Side-chain replacements in a nanobody against a DUF5071 protein

The starting design is a 117-residue nanobody modelled against a mostly helical surface of a DUF5071 domain-containing protein from Planctomycetota.

Target sequence: MAIDVREHLPRDKFDIANAEALIALGHPAVSPVLPDLLEWLQDCNWPVSKPIGDFLTTLPNEMAPLIWTVLRGNDHVWKYWCIFRLISTMPADTAEQFRSELARLAEDPTETERQEELHEVAKDALNVLWPSDGG

Starting nanobody: EVQLVESGGGLVQPGGSLRLSCVGSGRSLSLYLVGWYRQAPGQEPEFLARIRKTGKIEYADSVKGRFTISRDLAKSTVYLQMDYLKPEDTAVYYCNALELGTLENAWGQGTQVTVSS

Folding the sequences together gives this model.
């Protein structure tokens, strides 16, 4: 039987129970709805965004292509939270694919990217992921 | 790690004002994205306001125009000025600090605000 994960998509911003049900199913069962889960990180102001975000950080390789669809789009608030919450917590080898775009944001942002401070979050992410002294 | 302590709560009449403080110790609050939340009994926490490391500010629509977040980094303190308080603002108010690149949040223990005549 196909897993019916779509019935557990959060119905609203307070639906912690459905979010936790999806998290309990885990990867790979939730793979079809990862794009839907990523949408809850668009502004990170709601109770469901915390457990969802924490769960998505456990799946860096699965989330990387979805994050690229956000980075290629026009929702700069969503980009901010993807960088802050997801890219910055990835293992460095998974994060490497984003390094050039983070550097571009840090050094040559467009005006709308600057207004959302994508250059600032990109600088912070670069410093966390690839610290200058390498340790 | 940062430790957060909220203060400034209390009993106030409708229409009144309070200023909450969130004092950080252990590490400078300049390293964090700091927010204010509130929780009434039996309710989920509600986001109110956030200030980024850069000073960029965001407010929830429910409090915009009445609440003001600010900070004094020399005192390692973030403030929430609450004006024109209403009975529905009654809740425990919490501050929260997030650092990029970690999975952990720091929360204070909360301060009670009660708005009643």
């Amino acid at each position: 039987m196909a897993i019916d994960v779509r019935e557990h998509l959060p119905r609203d911003k307070f639906d912690i129970a459905n979010a936790e049900a999806l998290i309990a199913l885990g990867h790979p069962a939730v793979s079809p709805v990862l794009p839907d889960l990523l949408e809850w990180l668009q502004d990170c102001n709601w109770p469901v965004s915390k457990p969802i975000g924490d769960f998505l950080t456990t799946l860096p390789n699965e989330m990387a292509p979805l994050i690229w669809t956000v980075l290629r789009g026009n929702d700069h608030v969503w980009k901010y939270w993807c960088i802050f919450r997801l890219i910055s917590t990835m293992p460095a080898d998974t994060a490497e694919q984003f390094r050039s775009e983070l550097a571009r944001l840090a050094e040559d942002p467009t005006e709308t990217e600057r207004q959302e401070e994508l250059h600032e979050v990109a600088k912070d992410a670069l410093n966390v992921l690839w610290p200058s002294d390498g340790g | 790690e940062v430790q957060l302590v909220e203060s400034g709560g209390g009993l106030v009449q409708p229409g009144g004002s309070l200023r909450l403080s969130c004092v950080g110790s252990g590490r400078s609050l300049s390293l964090y994205l700091v927010g204010w939340y509130r929780q009434a009994p039996g309710q989920e926490p509600e986001f109110l306001a956030r200030i980024r490391k850069t000073g960029k500010i965001e407010y929830a629509d429910s409090v915009k125009g009445r609440f003001t977040i600010s900070r004094d980094l020399a005192k390692s303190t973030v403030y929430l000025q609450m004006d024109y308080l209403k009975p529905e603002d009654t809740a425990v108010y919490y501050c929260n600090a997030l650092e990029l690149g970690t999975l952990e949040n720091a929360w204070g223990q909360g301060t009670q605000v009660t708005v009643s005549s």

Numbering runs sequentially along each chain and follows no antibody scheme. All structures and binding outcomes here are computed, and none has been measured.

The nanobody's CDR2 loop faces an acidic patch, where Arg52 forms salt bridges with target Glu116 and Glu117, Lys53 pairs with target Asp124, and Thr54 hydrogen-bonds to target Glu117. Leu33 in CDR1 and Leu98 and Leu100 in CDR3 gather around target Phe84, while the backbone of binder Gly101 hydrogen-bonds to target Ser88. Each variant is built on, and compared with, the best design so far, called the template.

1. Arg52Met with Lys56Leu is predicted to be strongly deleterious. In the template, Arg52 supplements its salt bridges by resting on target Tyr80 and hydrogen-bonding to the backbone of target Glu116, while Lys56 lies against target Glu117. The variant cannot be placed reliably, plausibly because both replacements remove positive charge beside an acidic surface.

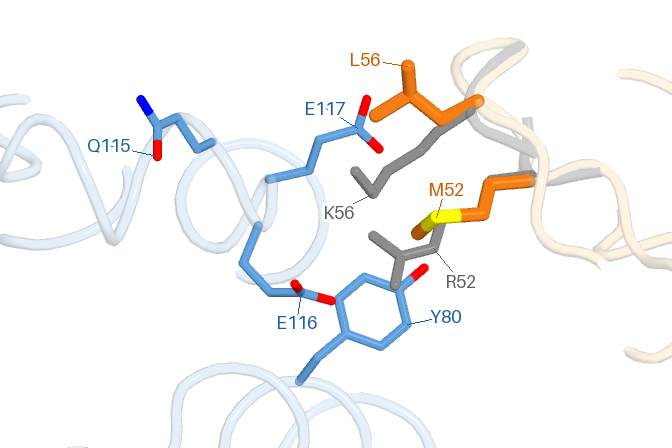
Arg52Met and Lys56Leu laid onto the template's pose near target Tyr80, Glu116 and Glu117, with old side chains gray, new ones orange and target residues blue. Dashes in these pictures mark polar contacts in a single prediction; the description keeps to bonds found in a majority of the models.

2. Gly101Ser and Leu103Gly together are expected to reduce affinity. Ser101 loses the backbone hydrogen bond to target Ser88 and only grazes Val128. Gly103 gives up leucine's contact with target Thr57, keeping just a light touch on Arg85 and Thr89. Binder Glu58 also loses its hydrogen bond to target Asn45 and approaches the like-charged Glu116, so several changes may share the blame.

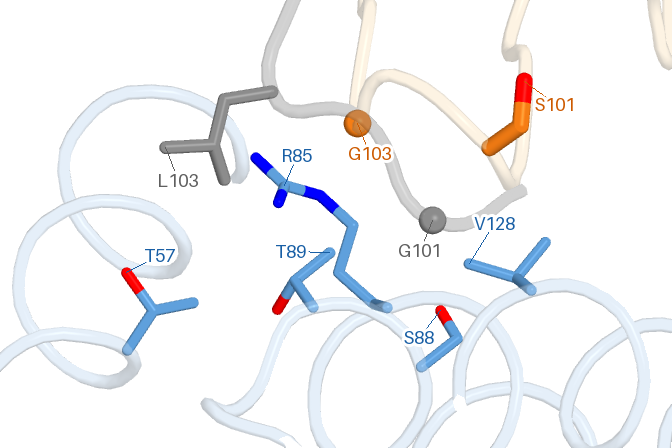
Gly101Ser and Leu103Gly with target Thr57, Arg85, Ser88, Thr89 and Val128.

3. Combining Leu33Val with Lys56Ile is expected to hurt greatly. Leu33 normally rests against target Trp81 and Phe84, and Lys56 against target Glu117. Valine may be too short to reach the rings, and isoleucine offers the acidic patch no charge, but there is no dependable model of the complex to check either idea.

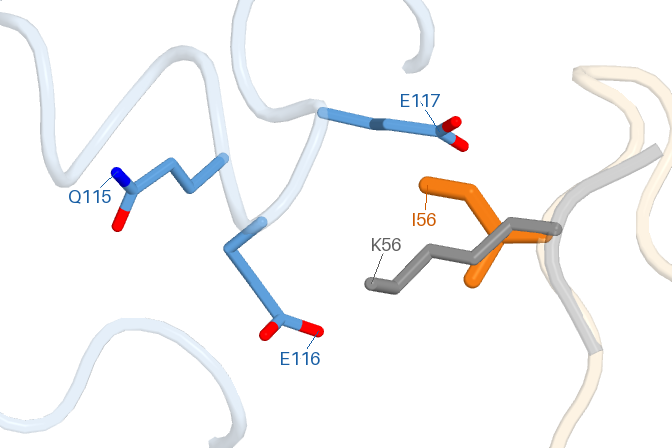
Lys56Ile laid onto the template's pose beside target Gln115, Glu116 and Glu117.

4. Glu99Ile plus Gly101Glu is expected to reduce affinity sharply. In the template, Glu99 only brushes target Phe84, whereas Gly101 bonds to target Ser88. Glycine lets a backbone approach closely and bend in ways other residues resist, so glutamate may disturb the loop. The variant's placement is uncertain, however, and either replacement could be responsible.

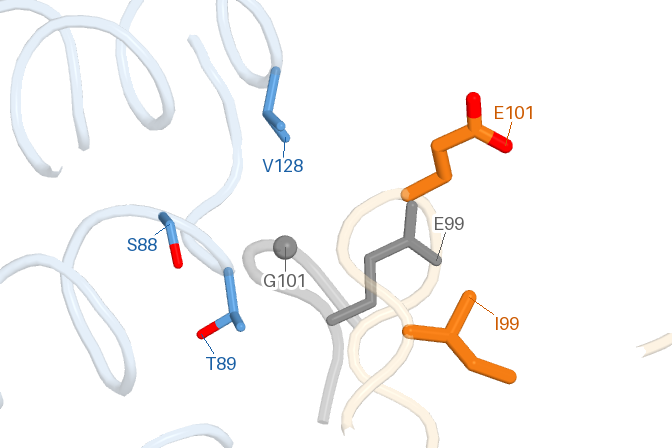
Glu99Ile and Gly101Glu laid onto the template's pose, with target Ser88, Thr89 and Val128.

5. For Leu33Ile with Gly101Leu, the prediction is strongly deleterious. No trustworthy binding arrangement emerges. Isoleucine branches closer to the backbone than leucine and may fit target Trp81 and Phe84 less well, while a bulky residue at binder position 101 may obstruct the approach to target Ser88.

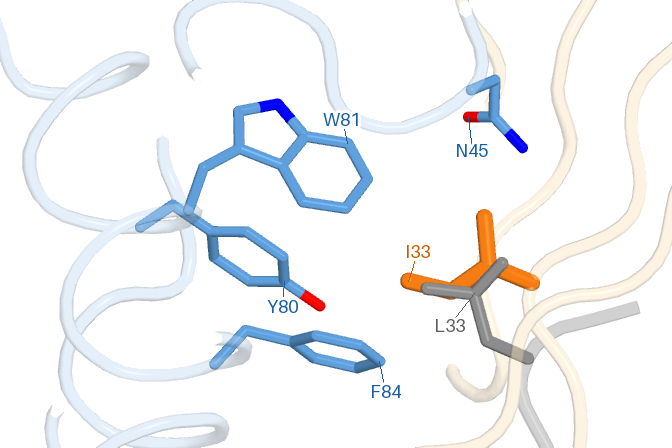
Leu33Ile with target Asn45, Tyr80, Trp81 and Phe84.

6. The variant carrying Leu33Phe and Leu100Val is expected to hurt binding. Phe33 still meets target Trp81 and Phe84. Val100 keeps target Phe84 and Asp124 but loses leucine's contacts with Ser88, Ala125 and Val128. That shorter reach is a plausible cost, and a new salt bridge from binder Lys56 to target Glu116 does not rescue the variant.

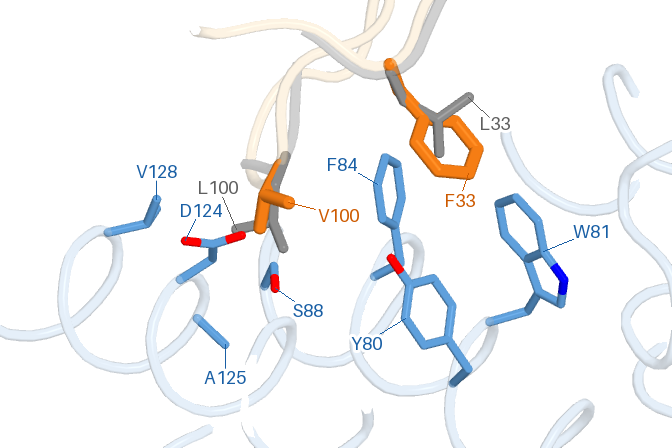
Leu33Phe and Leu100Val with target Trp81, Phe84, Ser88, Asp124, Ala125 and Val128.

7. Arg50His together with Leu100Ile is predicted to be beneficial. His50 does what arginine did, hydrogen-bonding to target Asn45 and lying against Trp81. Ile100 retains target Phe84, Ser88, Asp124 and Ala125, although it lets go of Val128. These contacts do not explain the gain, and neither replacement can be credited alone. Both are carried into the new template.

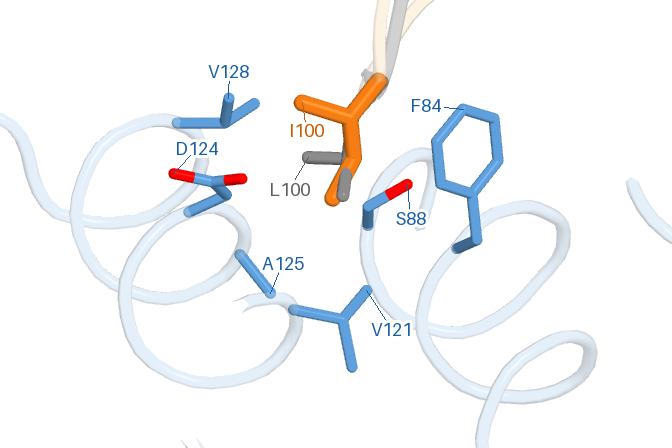
Leu100Ile among target Phe84, Ser88, Val121, Asp124, Ala125 and Val128.

8. Arg52Leu paired with Asn105Asp is expected to reduce affinity greatly. Leu52 settles against target Trp81, abandoning arginine's contacts with Tyr80, Glu116 and Glu117. Binder His50 and Lys56 lose their hydrogen bonds to target Asn45 and the Gln115 backbone, respectively. There are gains too: Asp105 forms a salt bridge with target Lys50, binder Tyr37 meets target Trp46, and binder Phe47 moves there from Asn45. They apparently cannot make up for the disrupted CDR2 contacts.

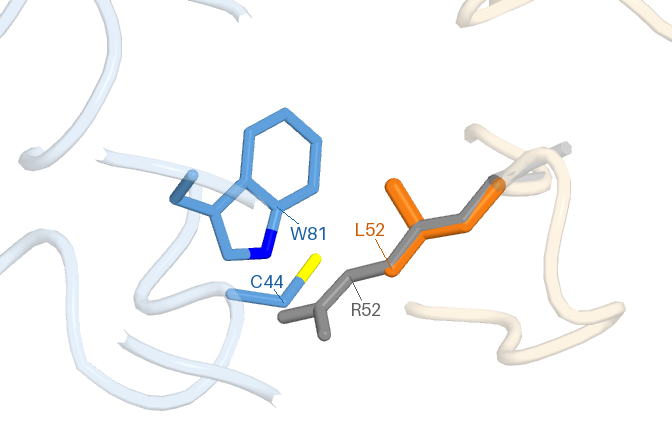
Arg52Leu near target Cys44 and Trp81, with the template laid onto the variant's pose.

9. With Arg52Gln and Asn105Arg, the predicted effect is severely deleterious. The complex is too uncertain for new contacts to be read. Glutamine can hydrogen-bond but cannot replace arginine's salt bridges to the target glutamates. Arg105 may also be repelled by target Lys50, which the original asparagine lightly touches.

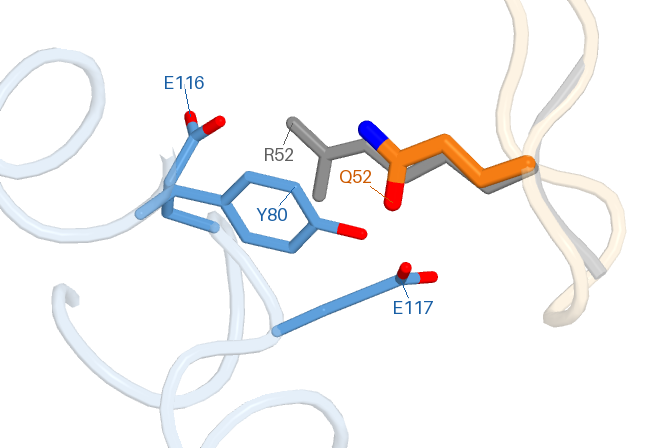
Arg52Gln laid onto the template's pose beside target Tyr80, Glu116 and Glu117.

10. Introducing Thr54Ile and Gly101Ala is expected to hurt substantially. Thr54 sits against target Glu117 and Glu120, and isoleucine has no hydroxyl with which to bond to Glu117. Even alanine's methyl group might disturb the backbone contact with target Ser88. Both explanations are inferences, since the variant finds no convincing position on the target.

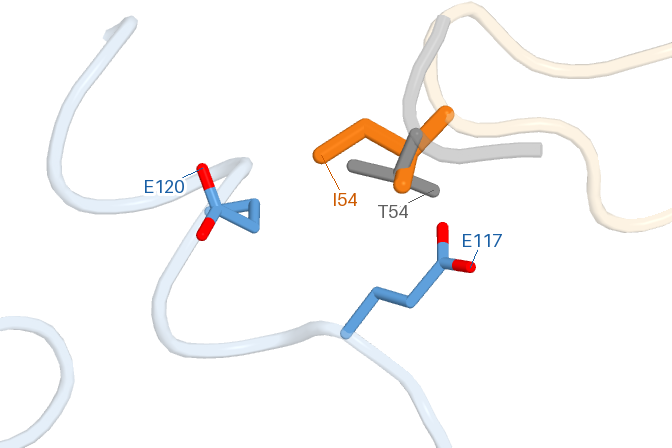
Thr54Ile beside target Glu117 and Glu120.

11. Leu98Glu with Ile100Tyr is predicted to be deleterious. Glu98 stays against target Phe84 and adds a salt bridge to Arg85. Tyr100 keeps target Phe84 and Asp124 and hydrogen-bonds to Tyr80, but leaves Ser88 and Ala125. The hydrogen bonds from binder His50 to target Asn45 and from binder Gly101 to target Ser88 also disappear. The new polar contacts seem to be worth less than those displaced.

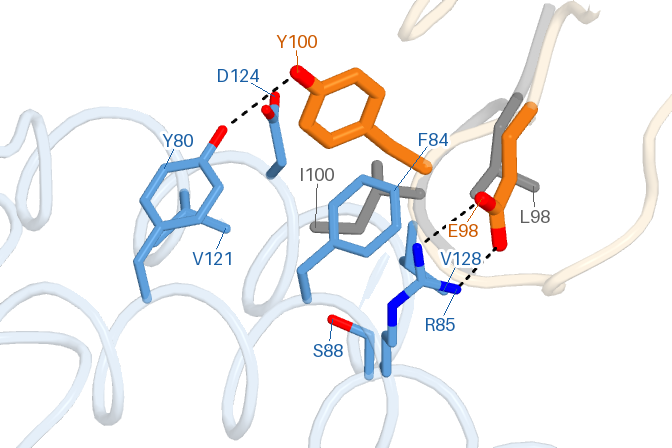
Leu98Glu and Ile100Tyr with target Tyr80, Phe84, Arg85, Ser88 and Asp124.

12. Arg52Glu and Ile100Thr are jointly expected to cause a large drop in affinity. No reliable complex is obtained, but the chemistry suggests why. Glu52 would present a negative charge to target Glu116 and Glu117, and Thr100 would offer target Phe84 and Ala125 a smaller, more polar surface than isoleucine does.

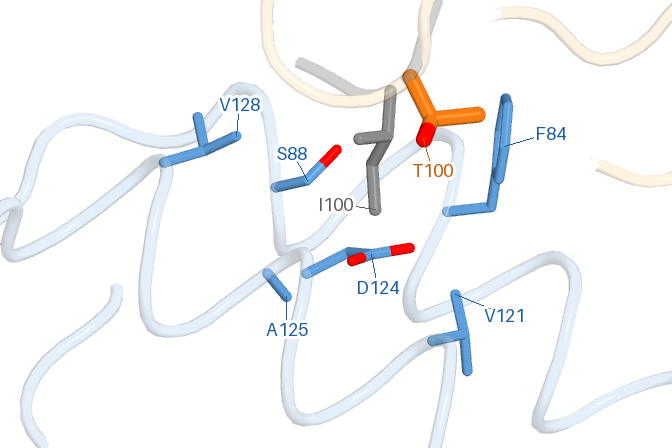
Ile100Thr laid onto the template's pose near target Phe84, Ser88, Asp124 and Ala125.

13. Thr102Asn alongside Leu103Arg is predicted to be highly deleterious. Thr102 only skims target Thr89, and Asn102 holds no consistent contact. Arg103 leaves leucine's place against target Thr57 and Thr89 and merely grazes Ser88 and Val128. The nanobody shifts, and its Gly101 loses the bond to target Ser88. A long, charged side chain may be a poor match for the surface formed by the two target threonines.

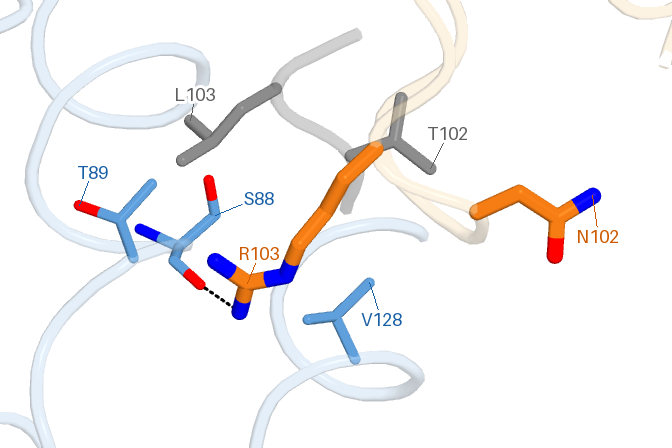
Thr102Asn and Leu103Arg near target Ser88, Thr89 and Val128, with the template laid onto the variant's pose.

14. Lys56His with Leu103Val is expected to enhance affinity. His56 remains against target Glu117 but gives up lysine's hydrogen bond to the Gln115 backbone. Val103 keeps target Thr57 and Thr89, adds Asp54, and hydrogen-bonds through its own backbone to target Lys50, which now also bonds to binder Asn105. The compact valine may let CDR3 settle closer, although its effect cannot be separated from the histidine's. Both replacements join the template.

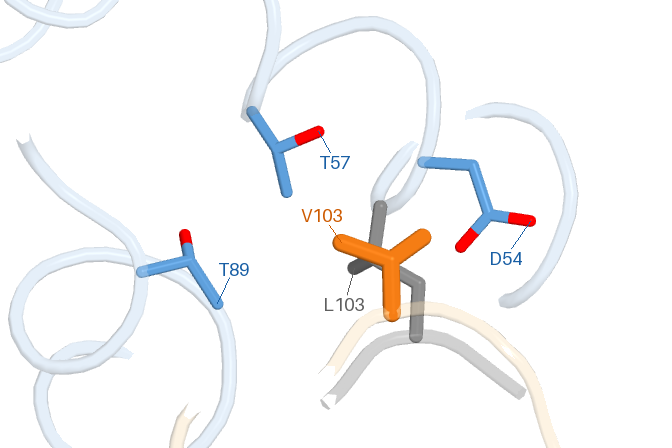
Leu103Val with target Asp54, Thr57 and Thr89.

15. Thr54Arg combined with Gly101Leu is expected to hurt badly. Arginine might seem suited to target Glu117 and Glu120, but it is much longer than the threonine that fits there, and Leu101 may upset the backbone bond to target Ser88. With no credible placement for the variant, the cause remains open, and the template is kept.

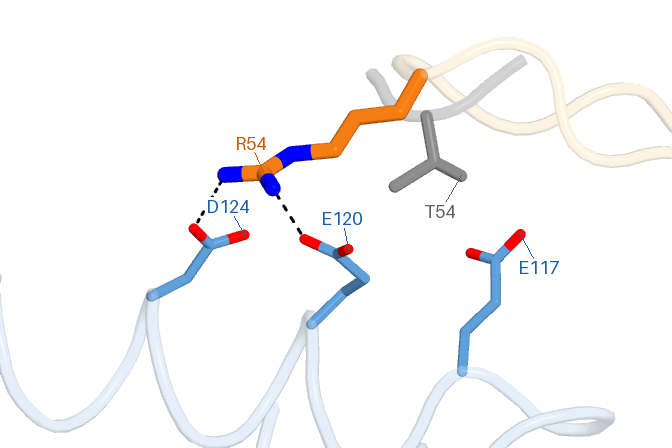
Thr54Arg with target Glu117, Glu120 and Asp124.

The best design overall is variant 14, which carries Arg50His, Lys56His, Leu100Ile and Leu103Val. It is predicted to bind far better than the starting design, and confidence in its modelled interface is moderate.

Final nanobody: EVQLVESGGGLVQPGGSLRLSCVGSGRSLSLYLVGWYRQAPGQEPEFLAHIRKTGHIEYADSVKGRFTISRDLAKSTVYLQMDYLKPEDTAVYYCNALEIGTVENAWGQGTQVTVSS

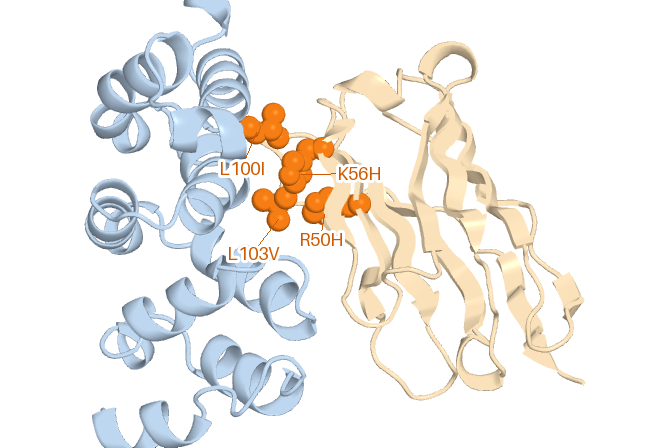
The whole final complex, with the target pale blue, the binder pale orange and side chains that differ from the start as orange spheres.

Against this target, the predictions favor a CDR2 that complements the acidic patch: Arg52 for target Glu116 and Glu117, Lys53 for target Asp124, and a small hydrogen-bonding Thr54. Histidine is accommodated at binder positions 50 and 56, with His50 and Glu58 bonding to target Asn45. Around target Phe84, the favored side chains are aliphatic, namely binder Leu33, Leu98 and Ile100. Further along CDR3, the predictions favor Gly101 beside target Ser88, a compact nonpolar Val103 against target Thr57 and Thr89, and Asn105 within reach of target Lys50.

They argue against replacing binder Arg52 or Gly101, since every variant that does so fares worse. They also discourage altering Leu33 or Thr54, putting a smaller or aromatic residue at position 100, or placing glycine or arginine at 103. Because the replacements all come in pairs, these preferences are inferred from combinations. Across those combinations, a new salt bridge is not predicted to pay off when established contacts are lost along with it.